Mutating a nanobody against an HPr family phosphocarrier protein

Target, an HPr family phosphocarrier protein from a Deltaproteobacteria bacterium: MADESNLRAQLTLKNKQGLHARAAAVFVRALAGLKAEVSVTWQDRVVNGRSMLDLMTLGAPYGSVLEIQINGADADAALAALSKVAEDRFYEE

Starting nanobody (numbered sequentially along the chain): QVQLQESGGGLVQAGGSLRLSCAASGSSFTINAMGWYRQAPGKEREFVAGILDDGDSEYADSVKGRFTISRDNDTVYLQMNSLKPEDTAVYYCAAVATRRGVSSRPEKYWGQGTQVTVSS

All structures and binding effects here are computed rather than measured, and the predictions may be mistaken.

1. Does V96W, in CDR3 of the starting nanobody, compromise predicted binding? Result: Yes, severely. Val96 rests against the target's Leu53 and Met56. Tryptophan meets the same pair, but the nanobody shifts, and its Ala33 and Tyr37 lose contact with Leu53. The large ring probably needs more room than this hydrophobic spot offers. The starting design remains the current lead.

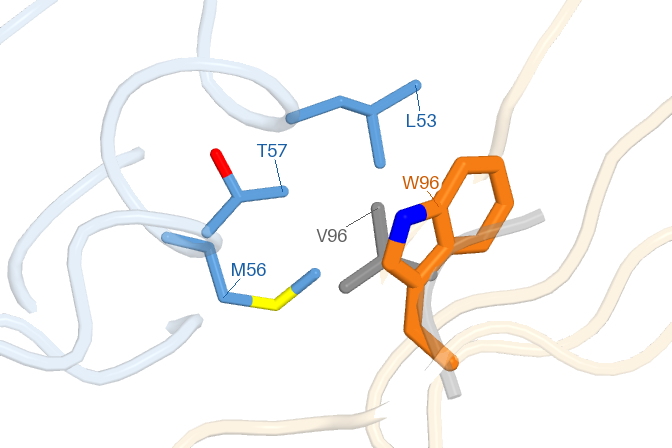
V96W beside the target's Leu53, Met56 and Thr57, with the old side chain gray, the new one orange and target residues blue. Here and below, any dashes link polar atoms that lie close in one sampled model; the discussion ignores those that don't recur across predictions.

2. Is P106T, in CDR3, expected to enhance or reduce affinity? Result: It is expected to reduce it. Pro106 only grazes the target's Met56, Thr57 and Gly59, and threonine grazes the first two. The nanobody's Asp56 gains a salt bridge to target Arg22, while its Arg105 loses packing against target Arg45. Proline's rigidity may help shape the loop, and it stays.

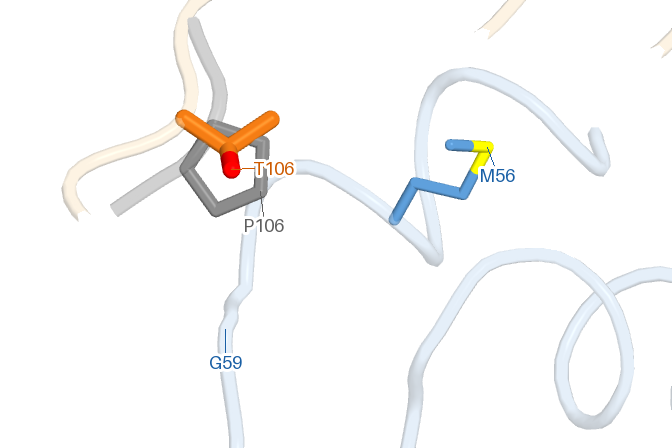
P106T with the target's Met56 and Gly59.

3. Is E58D, in CDR2, deleterious to predicted binding? Result: No, it is advantageous. Glu58 lies against the target's Arg29 and Met52 and forms a salt bridge with Arg29. The shorter aspartate gives up that bridge, touches target Val28 and hydrogen-bonds to the backbone of Met52. This closer fit may make up for the lost charge pair. The variant becomes the current lead.

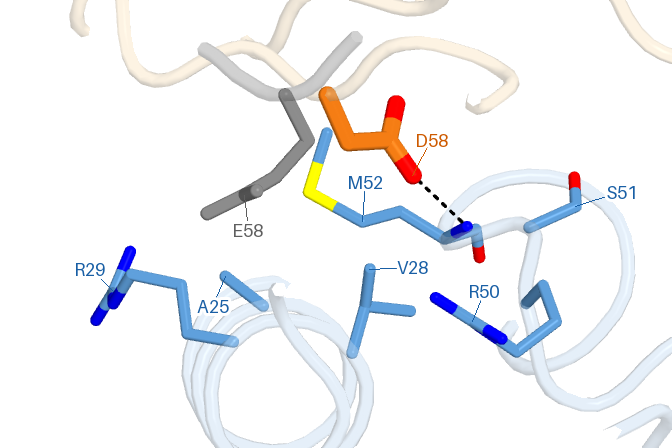
E58D with target residues including Val28, Arg29 and Met52.

4. Does L52R, in CDR2, weaken modelled binding? Result: Yes, greatly. Leu52 nestles against the target's Ala21 and Met52. Arginine keeps both contacts and also reaches target Arg22. Placing a long, positive side chain between nonpolar groups and another arginine is probably costly, so the mutation is dropped.

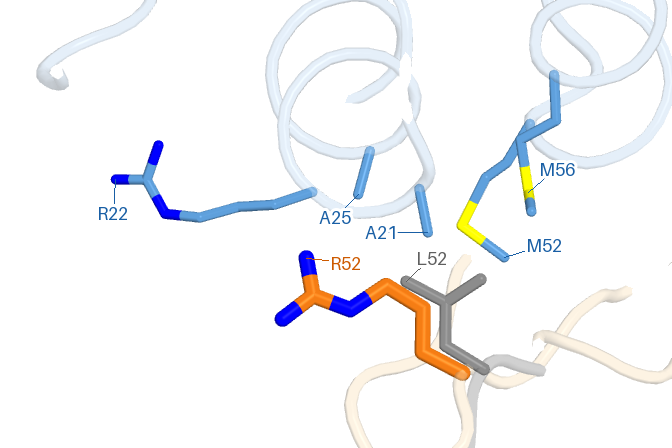
L52R with target residues including Ala21, Arg22 and Met52.

5. Should K108E, in CDR3, raise or lower predicted affinity? Result: It lowers it sharply. Lys108 forms a salt bridge with the target's Asp54. Glutamate touches that aspartate and target Thr57, so two negative charges now sit close together, and their repulsion is the likely cause. The nanobody's Ala33 and Asp58 also lose some packing. Lysine is retained.

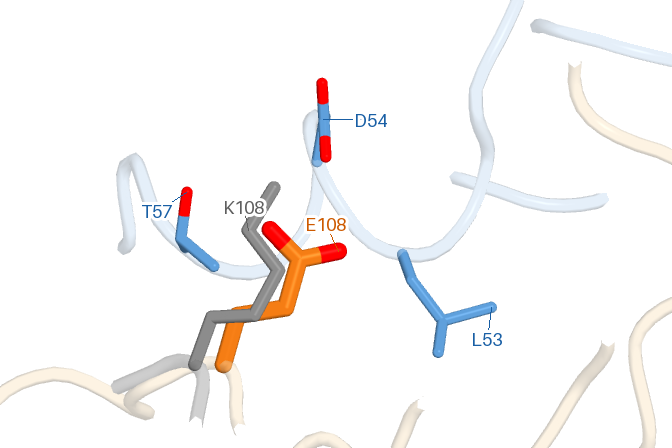
K108E with the target's Leu53, Asp54 and Thr57.

6. Are M34L in CDR1 and L52N in CDR2 together harmful to computed binding? Result: No, they are beneficial. Nanobody residue 34 only brushes target Leu53, before and after. Asn52 keeps leucine's contacts with the target's Ala21 and Met52 and adds a hydrogen bond to the Ala21 backbone, while the nanobody's Asp56 settles against target Ala25. The new bond is a plausible contributor, but neither mutation is tested alone. Both enter the current lead.

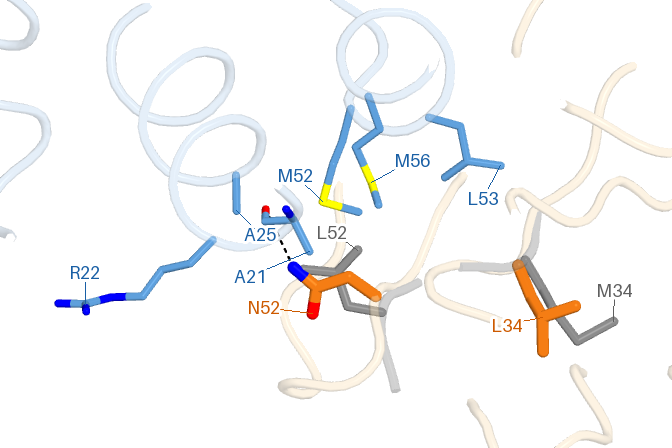
L52N and M34L with target residues including Ala21, Met52 and Leu53.

7. Does K108L compromise predicted binding? Result: No, binding is about the same. Leucine loses lysine's salt bridge to target Asp54, keeps the contact with target Thr57 and adds one with target Leu53. Hydrophobic contact may compensate, which suggests that glutamate's problem is its negative charge more than the missing bridge. The current lead keeps Lys108.

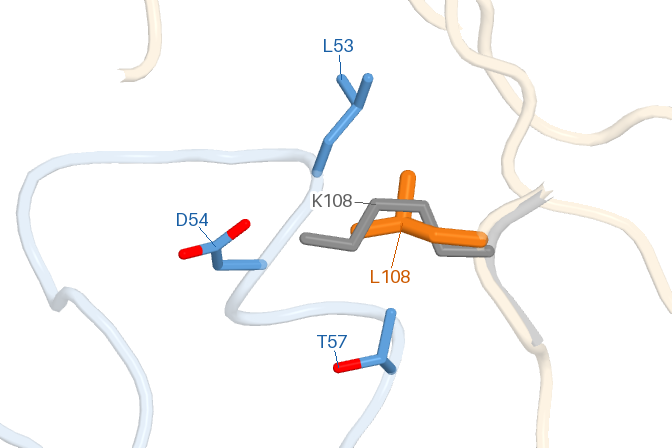
K108L with the target's Leu53, Asp54 and Thr57.

8. Is the reversion D58E expected to enhance or reduce affinity? Result: Neither, to any clear degree. Glutamate trades aspartate's hydrogen bond to the target's Met52 backbone for the Arg29 salt bridge, and it touches target Ala25, Val28, Arg29 and Met52. Aspartate's earlier advantage does not reappear now that nanobody positions 34 and 52 differ, so it may depend on context. Asp58 stays.

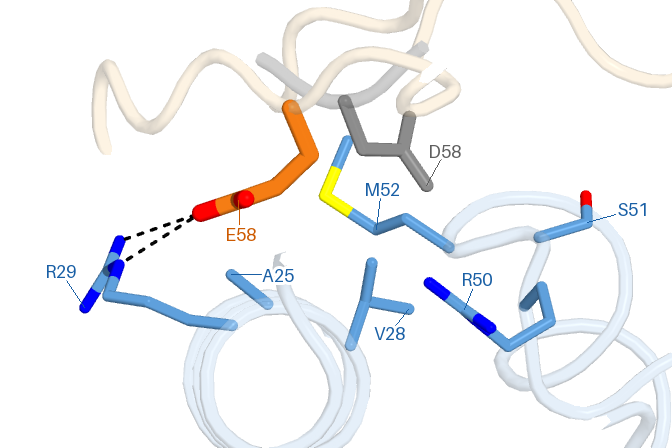
D58E with target residues including Ala25, Val28, Arg29 and Met52.

9. Are N32E in CDR1 and D54E in CDR2 jointly deleterious to predicted binding? Result: No, the pair is neutral. The nanobody's Asn32 skims the target's Ala21 and Met56, and Glu32 skims only Met56. Either acid at nanobody position 54 makes just glancing contact with target Arg22. Both sites seem too peripheral for these changes to matter, and neither mutation is kept.

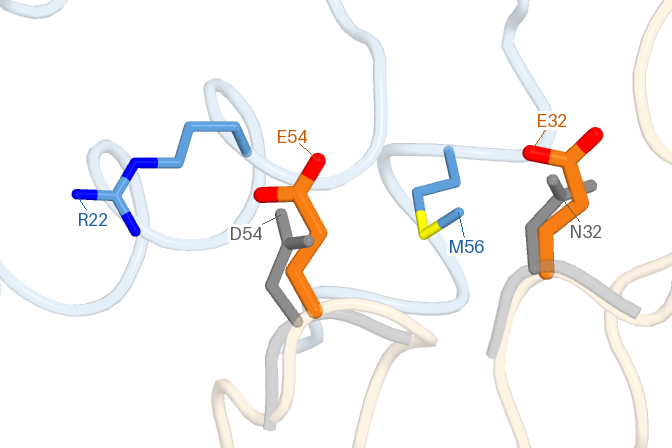
N32E and D54E with the target's Arg22 and Met56.

10. Does D54P weaken modelled binding? Result: No, binding is essentially intact. The nanobody's Asp54 hardly reaches target Arg22, whereas proline rests against it. Removing the charge and stiffening the backbone bring no clear net change, suggesting a tolerant position. The current lead is unchanged.

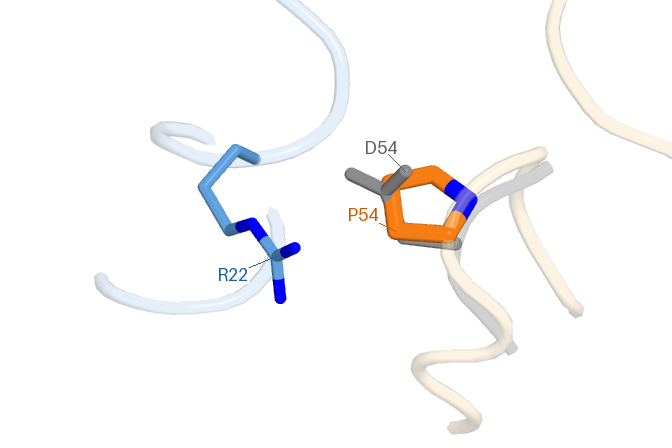
D54P with the target's Arg22.

11. Should L34F in CDR1, combined with I51S in CDR2, raise or lower predicted affinity? Result: The pair lowers it steeply. Both nanobody positions have only marginal contact with the target, around Met52 and Leu53, so their own contacts explain little. The nanobody's Asp58 loses its hydrogen bond to the Met52 backbone, although CDR2 gains contacts with target Arg22. Positions 34 and 51 usually face a nanobody's core, so either mutation might disturb the loops' support. Both are discarded.

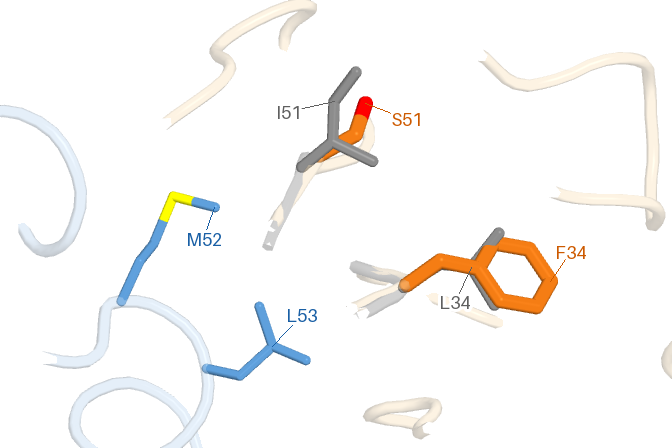
I51S and L34F with the target's Met52 and Leu53.

12. Is G35Y, in CDR1, harmful to computed binding? Result: Yes, very harmful. Gly35 has no side chain and only just meets target Leu53. Tyrosine presses against the target's Met52 and Leu53, and the nanobody moves, losing the hydrogen bond from its Tyr37 to target Asp54 and the contact from its Phe47 to target Ser51. Glycine probably leaves space that the target needs, and it stays.

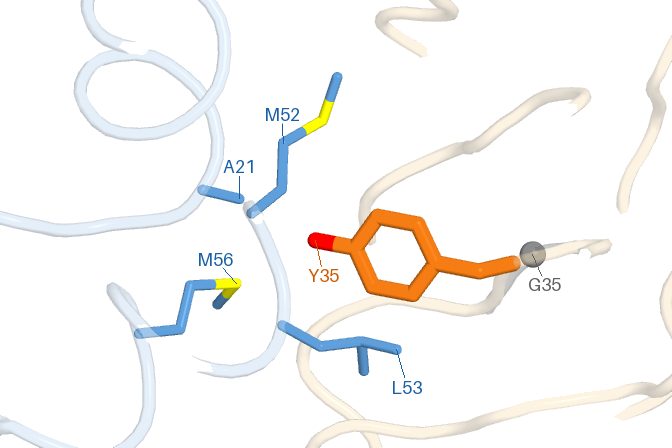
G35Y with the target's Ala21, Met52, Leu53 and Met56, the old nanobody overlaid on the new pose.

13. Does D58F compromise predicted binding? Result: Yes, badly. Phenylalanine covers the target's Ala25, Val28, Arg29 and Met52 but cannot replace aspartate's hydrogen bond to the Met52 backbone. Nearby, the nanobody's Asn52 loses hold of target Ala21, and its Asp56 leaves target Ala25. The bulky, rigid ring may pry CDR2 away from this helix. The variant is set aside.

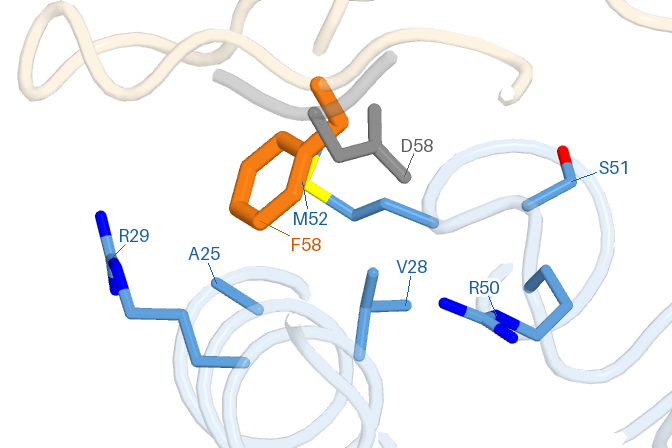
D58F with target residues including Ala25, Val28, Arg29 and Met52.

14. Is A33L, in CDR1, expected to enhance or reduce affinity? Result: It is expected to reduce it substantially. The nanobody's Ala33 fits against the target's Leu53 and Met56. Leucine also reaches target Met52, but the nanobody's Asn52 loses both its contact with that methionine and its hydrogen bond to the target's Ala21 backbone. The larger side chain appears to crowd its neighbor, so alanine remains.

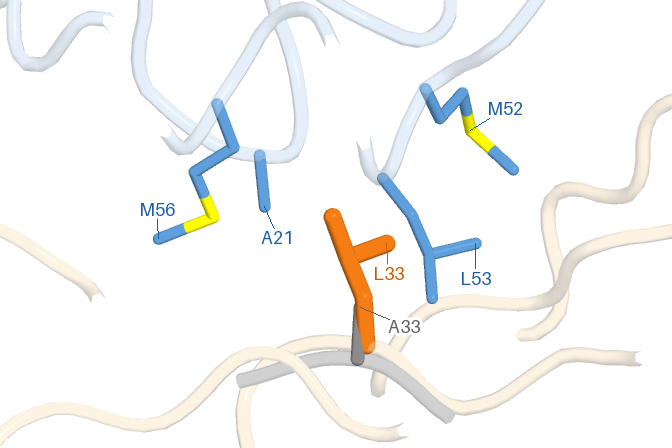
A33L with the target's Ala21, Met52, Leu53 and Met56.

15. Are V96I and P106E, both in CDR3, deleterious to predicted binding? Result: Yes, together they are. Ile96 keeps valine's contacts with the target's Leu53 and Met56 but loses target Thr57, and Glu106 stays at the fringe. The nanobody's Asn52 lets go of target Ala21, and its Arg105 again loses packing against target Arg45. That echoes P106T and hints at a role for proline, though the two mutations cannot be separated here. Neither is carried forward.

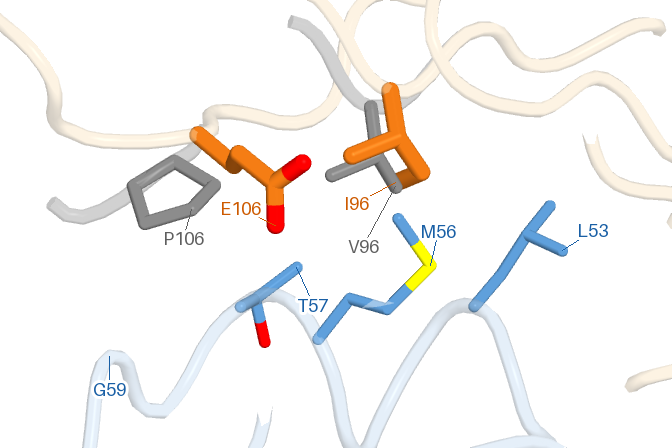
V96I and P106E with the target's Leu53, Met56, Thr57 and Gly59.

16. Does D58V weaken modelled binding? Result: No, it strengthens it. Valine gives up aspartate's hydrogen bond to the target's Met52 backbone and lies against target Ala25, Val28, Arg29 and Met52. Phenylalanine touches the same residues, but with valine the nanobody's Asn52 keeps its bond to target Ala21. The nanobody's Asp54 and Asp56 gain contacts with target Arg22, while Asp56 loses a salt bridge to target Arg29. A compact hydrophobic group seems to suit this largely nonpolar patch. The variant becomes the current lead.

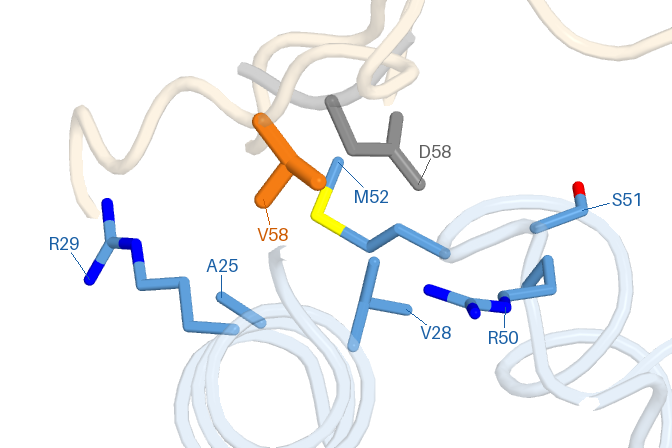
D58V with target residues including Ala25, Val28, Arg29 and Met52.

This last variant is the best overall. It carries M34L, L52N and E58V relative to the start, and is predicted to bind far better, with a confidently modelled interface.

Final nanobody: QVQLQESGGGLVQAGGSLRLSCAASGSSFTINALGWYRQAPGKEREFVAGINDDGDSVYADSVKGRFTISRDNDTVYLQMNSLKPEDTAVYYCAAVATRRGVSSRPEKYWGQGTQVTVSS

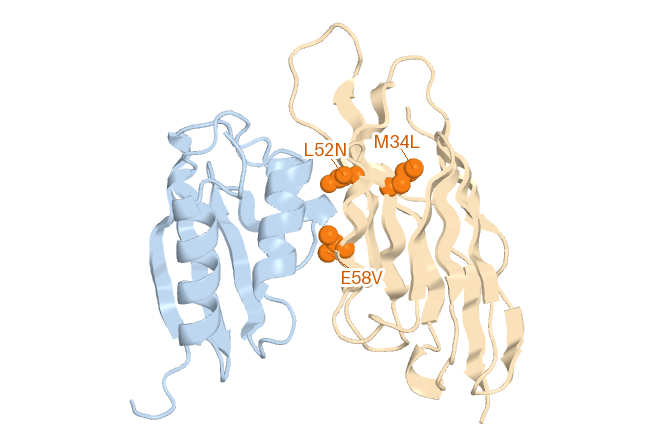
The final complex, with the target pale blue, the nanobody pale orange and side chains that differ from the start as orange spheres.

The predictions favor small side chains against the target's helical Met52, Leu53, Met56 and Thr57, supplied by the nanobody's Ala33, Gly35 and Val96. Facing the target helix that runs through Ala21, Ala25, Val28 and Arg29, they favor a compact hydrophobic residue, valine, at nanobody position 58. Asparagine at position 52, favored together with Leu34, bonds to the Ala21 backbone.

Polar contacts surround this center in the final model. The nanobody's Tyr37 hydrogen-bonds to target Ser51 and Asp54, and its Asp56, Asp61 and Lys108 form salt bridges with target Arg22, Arg50 and Asp54, respectively. Of these, only Lys108 is varied, and leucine serves about as well.

The predictions argue against bulky residues at nanobody positions 33, 35, 58 and 96, arginine at 52, a negative charge at 108, replacing Pro106, and combining L34F with I51S. This target appears to reward a snug fit that preserves neighboring contacts and keeps like charges from being pushed together.